Client: The target is an XRE family DNA-binding transcriptional regulator from Bacillales.

Target sequence: MVEMDNVLLICNLRELLSRKNISANKLSHDINERRSTINDLINNKQMDKRQIPARLIAKICIYLDVSPSDLFEIGYNIEKMKNITD

Starting antibody Fv, numbered sequentially along each chain: VH: QVQLQQSGPRLVRPSQTLSLTCAISGDSVSNFPFYWSWIRQSPSRGLEWLGRTRYDSRWKNKYAVSVESRITVNPDTSRNQFTLQLNSVTPEDTALYYCARLLLIPGASFLIFYWGQGTLVTVSS VL: QSALTQPASVSGSPGQSITISCTGTSSNIGDGDYVHWYQQHPDKAPKVLLYEDSKRASGVSSRFSGSKSGNTASLTISGLQAEDQADYHCQSRDDGNRLVFGGGTKLTVL

This is the structural model for those sequences.
Amino acid sequence: MVEMDNVLLICNLRELLSRKNISANKLSHDINERRSTINDLINNKQMDKRQIPARLIAKICIYLDVSPSDLFEIGYNIEKMKNITD
Amino acid sequence: QVQLQQSGPRLVRPSQTLSLTCAISGDSVSNFPFYWSWIRQSPSRGLEWLGRTRYDSRWKNKYAVSVESRITVNPDTSRNQFTLQLNSVTPEDTALYYCARLLLIPGASFLIFYWGQGTLVTVSS
Amino acid sequence: QSALTQPASVSGSPGQSITISCTGTSSNIGDGDYVHWYQQHPDKAPKVLLYEDSKRASGVSSRFSGSKSGNTASLTISGLQAEDQADYHCQSRDDGNRLVFGGGTKLTVL
Repeated sequence: MVEMDNVLLICNLRELLSRKNISANKLSHDINERRSTINDLINNKQMDKRQIPARLIAKICIYLDVSPSDLFEIGYNIEKMKNITD
Repeated sequence: QVQLQQSGPRLVRPSQTLSLTCAISGDSVSNFPFYWSWIRQSPSRGLEWLGRTRYDSRWKNKYAVSVESRITVNPDTSRNQFTLQLNSVTPEDTALYYCARLLLIPGASFLIFYWGQGTLVTVSS
Repeated sequence: QSALTQPASVSGSPGQSITISCTGTSSNIGDGDYVHWYQQHPDKAPKVLLYEDSKRASGVSSRFSGSKSGNTASLTISGLQAEDQADYHCQSRDDGNRLVFGGGTKLTVL
């Protein structure tokens, strides 16, 4: 089983926007969120520490017509996974 | 530890299906959250990722655009292996084929620590 | 054609420093996508050298360093040694989370 200190959410927003041909700017305007908030998700900024409001998740998913499981995947922090690199 | 052992024919005729198998030891093909993938290498194109599969409530596959109409990656949990099928091959598919385990890491990026030994497949009459 | 451009070959003498470039576009490397580097000796599978632009994999010498600026990532090898003679591949992703590789660079140590 995975070690819980090594896991994080990985956001697939960049792929979803590309597939639907929607810009980050259009998304942020249409769901009334700051551009920096959307850009941070697109770039997966600090996902090991990030707190993401549930309402933000709901707004993105509704706007893009996707489920939360399409928006996120589970990934790993390599620096803490010694057994993987050896 | 984790080991990936490849098998399959090394010569395939044009228009036939290239089939390769990757047997996994020290891990399970259904083990979340790892991805299982095929990569090939040729002098003209270098390393080329072909496709991946992962179990996440269901099997989820993604393929390179260049081969997506011809490729299938099939997991087999009972034999703890996964296969590559590449249909309608041409000499352009001649390459050294690797299986690999991918790790999804920050930035929605993939990294490859474990590779199979490689199988040189020649597509020729 | 590779989505990431590397020089086909680079050479250097023992003890010198060399740099291998990996150039993408403003929509991948220039937009902050991570670049990873693999070293591949003859008849061997590639192995991770650097990941997340500049982090060294376990057991990799500090002679290997990475940087990224604009649309270009760079791998620098200082104190060049004969065993550094190998192929070097950069890797990133596309907008569909597919893996993309550079064309590879053959390093010759003269």

Consultant: The structures, and each verdict on whether a swap helps, harms or maintains binding, are computed rather than measured.

Client: VH P33, in CDR-H1, rests against target Y76. What does P33I do?

Consultant: It ranks better and becomes the parent sequence, the baseline for comparison. Isoleucine still meets Y76 and may suit its ring better, though some contacts elsewhere disappear, including that of VH F32 with target I74.

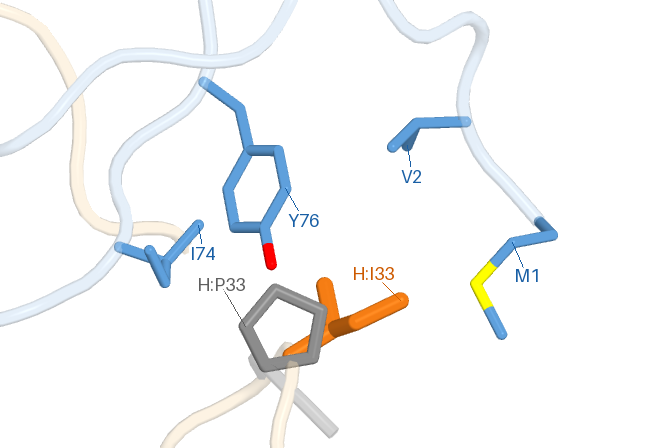
VH P33I, with the old side chain gray, the new one orange, and target M1, V2, I74 and Y76 blue. Dashes in these pictures mark polar contacts in a single prediction; the description keeps to bonds found in a majority of the models.

Client: Next door, VH F32 now only grazes target Y76. How about F32R?

Consultant: The modelled interaction gets stronger, so the swap stays. Arginine finds no lasting partner, but VL D95 gains a salt bridge to target R14, and VH F113 regains target I84. The benefit may be indirect.

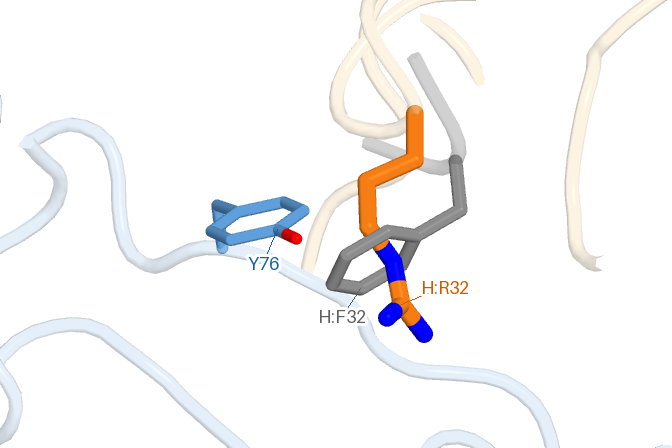
VH F32R near target Y76.

Client: What about VH L104R with VL D95E?

Consultant: VH L104, in CDR-H3, lies against target strand residues I10, E73 and G75, and bonds backbone to backbone with Y76. VL D95, in CDR-L3, holds target R14 and the E15 backbone. This variant ranks worse. Arginine reaches target N12 and E73 but leaves G75, while glutamate trades its partners for target S18. Either swap could be responsible.

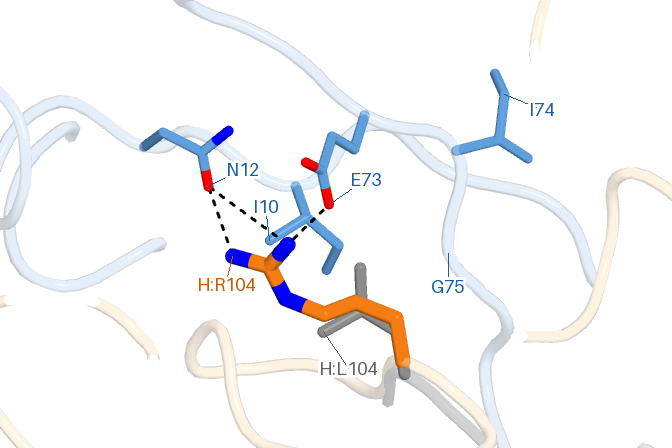
VH L104R among target I10, N12, E73, I74 and G75.

Client: And VH L104I alone, against those same strands?

Consultant: That is predicted to diminish binding. Isoleucine keeps target I10 but loses E73, G75 and the Y76 backbone bond. Branching nearer the backbone probably spoils the fit, so hydrophobicity alone seems insufficient.

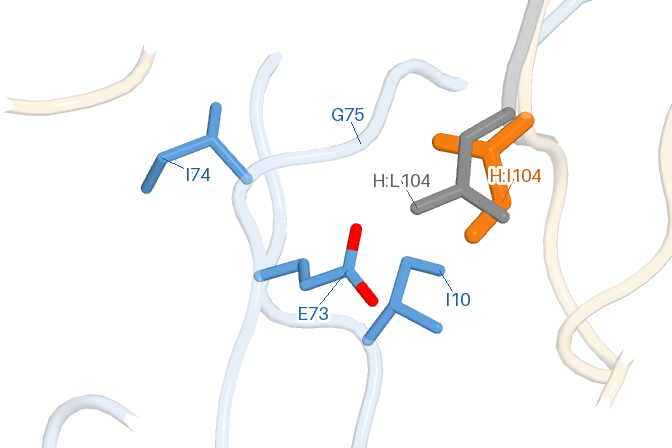
VH L104I beside target I10, E73, I74 and G75.

Client: VL D33, in CDR-L1, forms a salt bridge with target R14. What happens with D33E?

Consultant: The modelled interaction gets weaker. Glutamate keeps the bridge, but VL D95 loses its own. The extra length may disturb how the acids share this helical arginine.

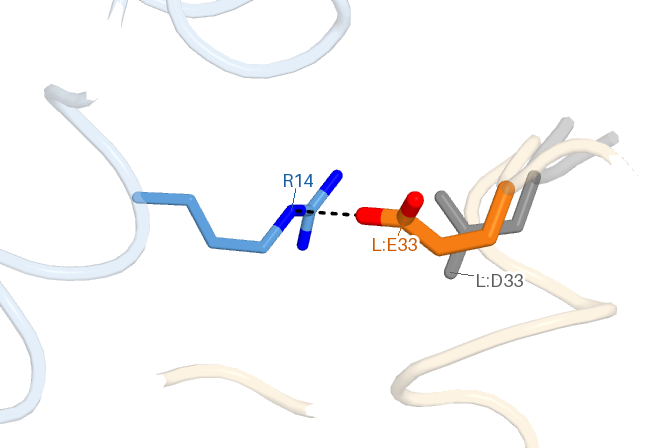
VL D33E with target R14.

Client: Back at VH L104, on target I10, E73 and G75, how does L104D fare?

Consultant: It ranks far worse. Aspartate only skims the target, the Y76 backbone bond goes, and the antibody shifts position. A short, charged side chain likely cannot replace leucine's close nonpolar fit.

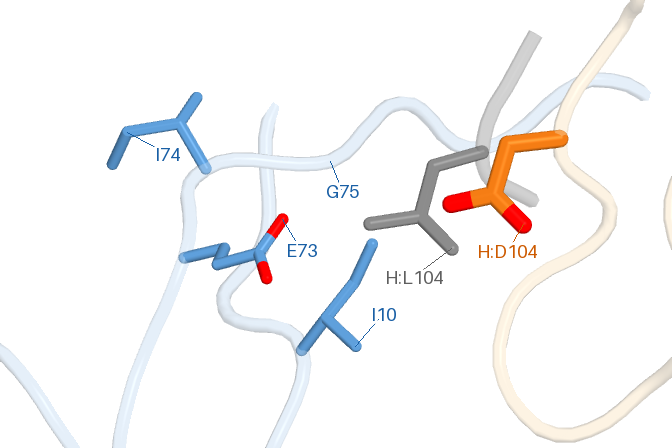
VH L104D alongside target I10, E73, I74 and G75.

Client: VH F34 touches target I84, and VH I105 touches target I78. What if F34V and I105V come together?

Consultant: The ranking hardly moves, and the parent sequence stands. VH V105 still reaches I78, while VH V34 has no stable contact. VL D95 also loses its bridge, with no evident net cost.

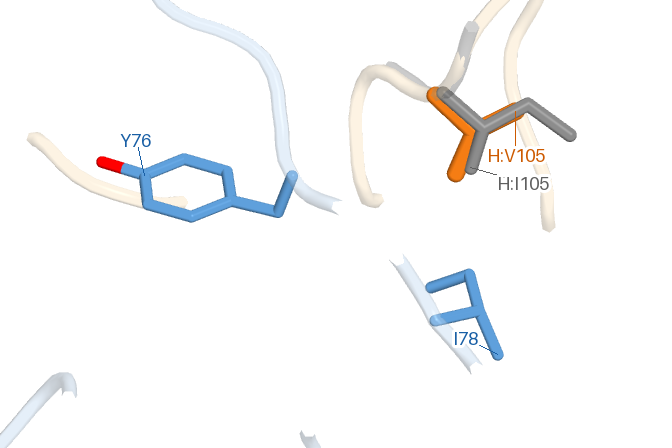
VH I105V near target Y76 and I78.

Client: In CDR-H3, VH L111 meets target I78, and VH F113 spans target I78, I84 and T85. What about L111W plus F113L?

Consultant: Together they rank worse. Tryptophan keeps I78, but leucine merely brushes T85, and VL D33 and D95 let go of target R14. Those losses may explain it, though neither swap is isolated.

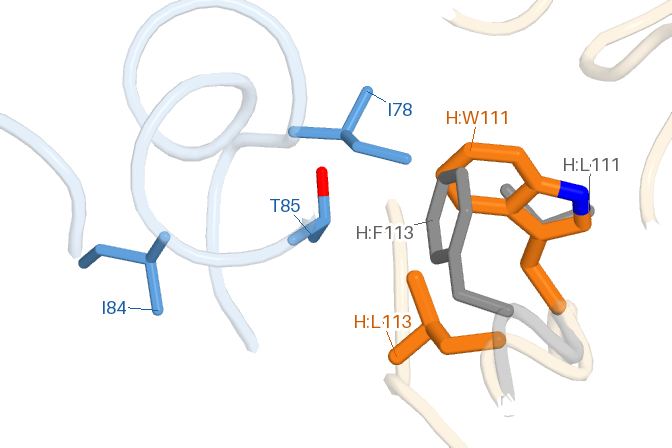
VH L111W and F113L with target I78, I84 and T85.

Client: VL D95 engages target R14 and E15. What does reversing its charge with D95R do?

Consultant: It is predicted to diminish binding. The new arginine loses both partners and settles against target S18, plausibly repelled by R14.

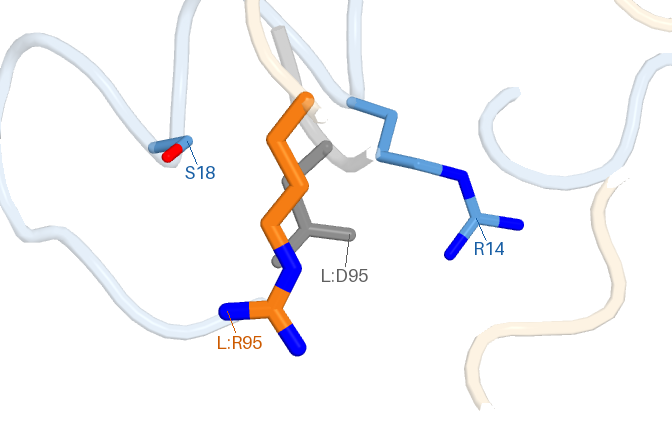
VL D95R near target R14 and S18.

Client: How about VH G107V with VL S27I?

Consultant: VH G107 lightly touches target I10 and N44, and VL S27 hydrogen-bonds to target R14 through its backbone. With both swaps, the modelled interaction gets weaker. Valine gains contact with target N43 and N44, but R14 loses that hydrogen bond and its VL D95 bridge, which may outweigh the gain.

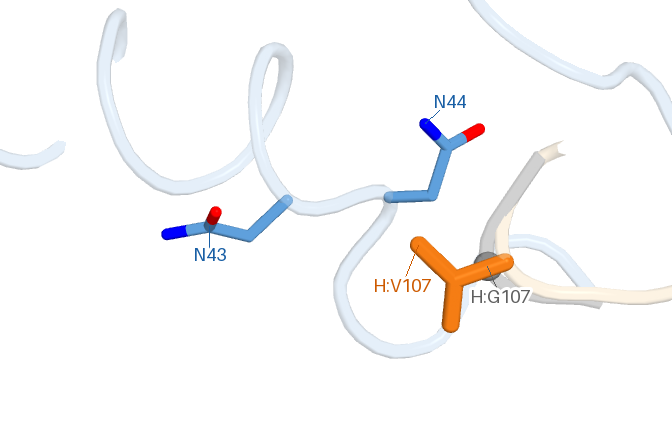
VH G107V beside target N43 and N44.

Client: VH P106, in CDR-H3, leans on target L8. What does P106T bring?

Consultant: It is predicted to boost binding and joins the parent sequence. Threonine exchanges the L8 contact for a main-chain hydrogen bond with target Y76. Unlike proline, it has a backbone NH, which probably helps the loop pair with the target strand.

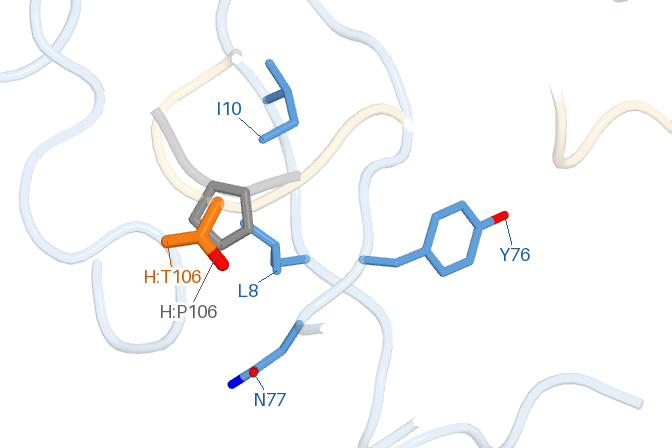
VH P106T among target L8, I10, Y76 and N77.

Client: And VH I105Y, where isoleucine sits against target I78?

Consultant: That variant ranks worse. Tyrosine still meets I78, so the contacts offer no clear explanation. Its bulk may be awkward, since the smaller valine is tolerated in a paired swap.

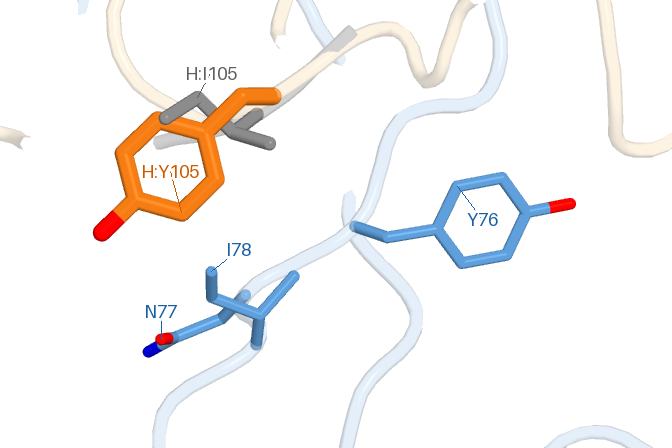
VH I105Y with target Y76, N77 and I78.

Client: VH A108 grazes target I10 and N44, while VH F113 covers target I78, I84 and T85. What about A108G with F113L?

Consultant: The modelled interaction gets stronger, and both swaps carry forward. Glycine still only grazes, leucine keeps I84, and VL N97 gains hydrogen bonds to target N12 and E15. Glycine may let the loop settle, but F113L appears in both a better and a worse pair, so the credit cannot be divided.

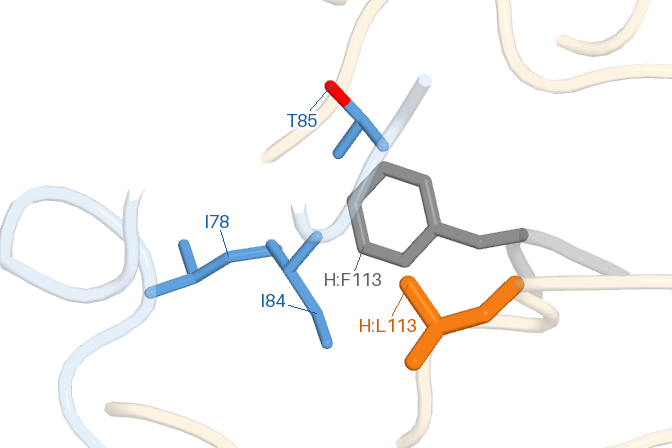
VH F113L near target I78, I84 and T85.

Client: Framework residue VL Y51 contacts target I78. How does Y51L compare?

Consultant: It ranks about level and is not kept. Leucine also contacts I78, suggesting that the ring is dispensable.

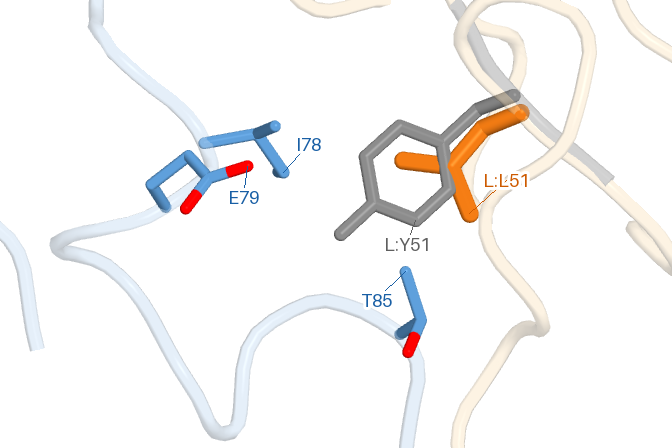
VL Y51L beside target I78, E79 and T85.

Client: VL S58, in CDR-L2, hydrogen-bonds to target T85 and D86. What about S58H?

Consultant: Predicted binding is essentially unchanged, so serine stays. Histidine reproduces the contacts, and the T85 bond uses the antibody's backbone, which either residue supplies.

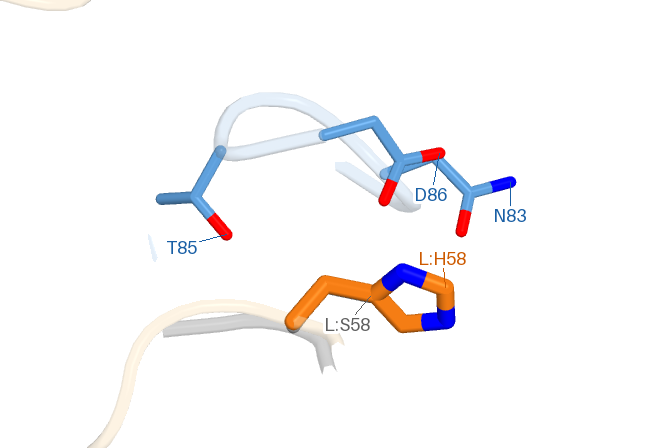
VL S58H with target N83, T85 and D86.

Client: VL D31, in CDR-L1, pairs with target R14. What does D31E do?

Consultant: It roughly ties with the parent sequence, which is retained. Glutamate leaves R14 for target N43 and a salt bridge with K45, perhaps an even exchange.

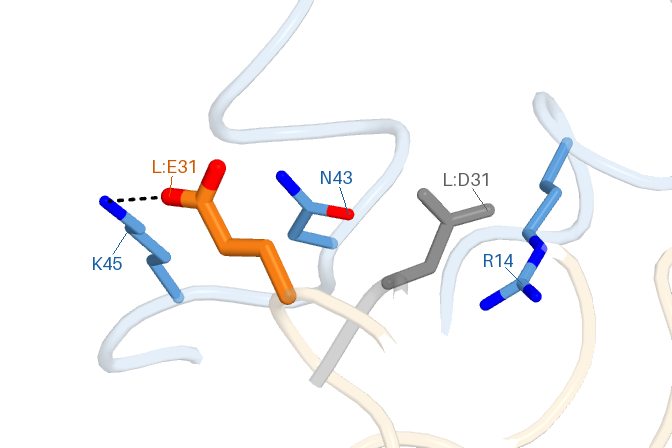
VL D31E among target R14, N43 and K45.

Client: VH L103, in CDR-H3, lies against target Y76. And L103K?

Consultant: The modelled interaction gets much weaker. Lysine keeps Y76 and bonds to the target D86 backbone, while VH F34 loses target I84. The contacts hardly explain so large a drop, but placing a charge in nonpolar surroundings might.

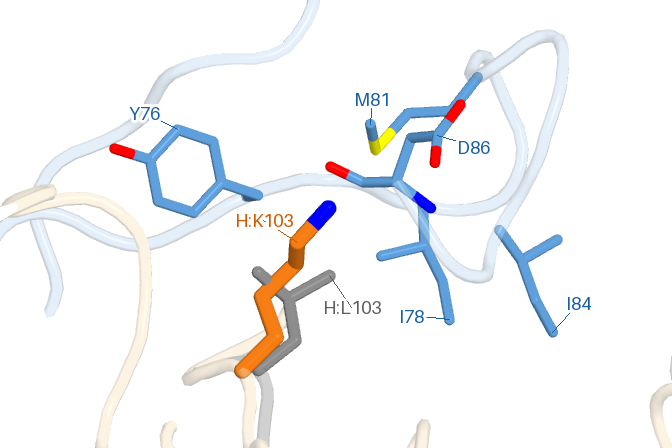
VH L103K near target Y76, I78, M81, I84 and D86.

Client: VH G108 skims target I10 and N44, and VL D33 bridges to target R14. How do G108I and D33G fare together?

Consultant: They rank far worse. Isoleucine presses against N44, the bridge vanishes, and VH L104 slips off target E73 and G75. Loop crowding and the missing charge could each contribute.

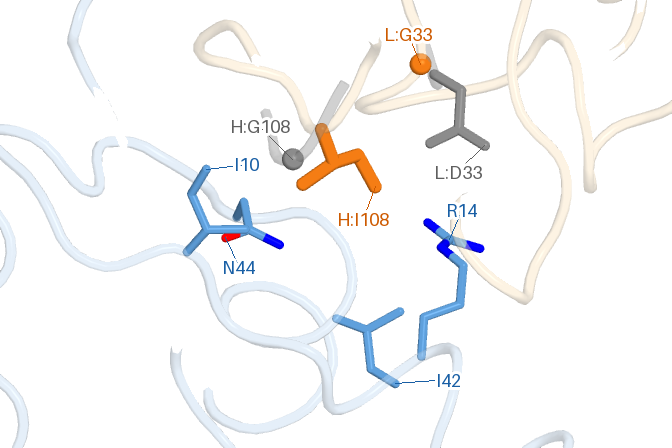
VH G108I and VL D33G with target I10, R14, I42 and N44.

Client: Which variant is best overall?

Consultant: The one carrying VH F32R, P33I, P106T, A108G and F113L, with VL unchanged. It ranks far better than the start, and its interface is confidently predicted.

Its sequence: VH: QVQLQQSGPRLVRPSQTLSLTCAISGDSVSNRIFYWSWIRQSPSRGLEWLGRTRYDSRWKNKYAVSVESRITVNPDTSRNQFTLQLNSVTPEDTALYYCARLLLITGGSFLILYWGQGTLVTVSS VL: QSALTQPASVSGSPGQSITISCTGTSSNIGDGDYVHWYQQHPDKAPKVLLYEDSKRASGVSSRFSGSKSGNTASLTISGLQAEDQADYHCQSRDDGNRLVFGGGTKLTVL

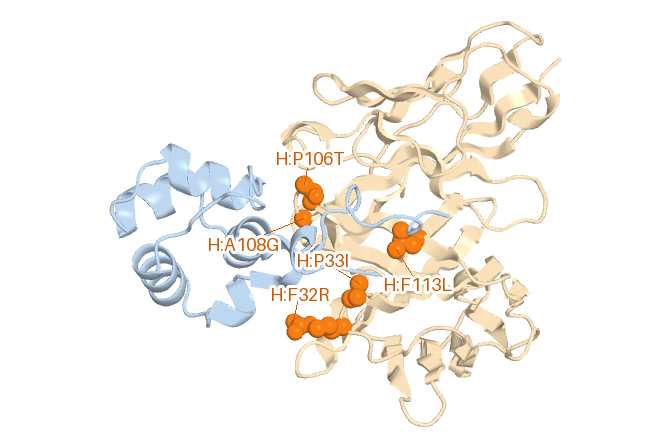
The whole final complex, target pale blue and binder pale orange, with side chains that differ from the start as orange spheres.

Client: So what does this target want from a binder?

Consultant: The predictions favor a CDR-H3 whose backbone pairs with target Y76 through VH L104 and T106. They prefer leucine at VH 103 and 104, isoleucine at VH 33, a modest aliphatic side chain at VH 105, and possibly a small residue at VH 108.

Around that core, the best model places VL D31, D33 and D95 about target R14, with position 31 the most forgiving. VH R54, VH K62 and VL K55 supply positive charge for target E73, E15 and E79 respectively. VH F34 and L113 offer nonpolar surface to target I84, as VL Y51 does to target I78.

The predictions argue against charge at VH 103 or 104, isoleucine at VH 104, tyrosine at VH 105, proline at VH 106, a longer acid at VL 33, and positive charge at VL 95.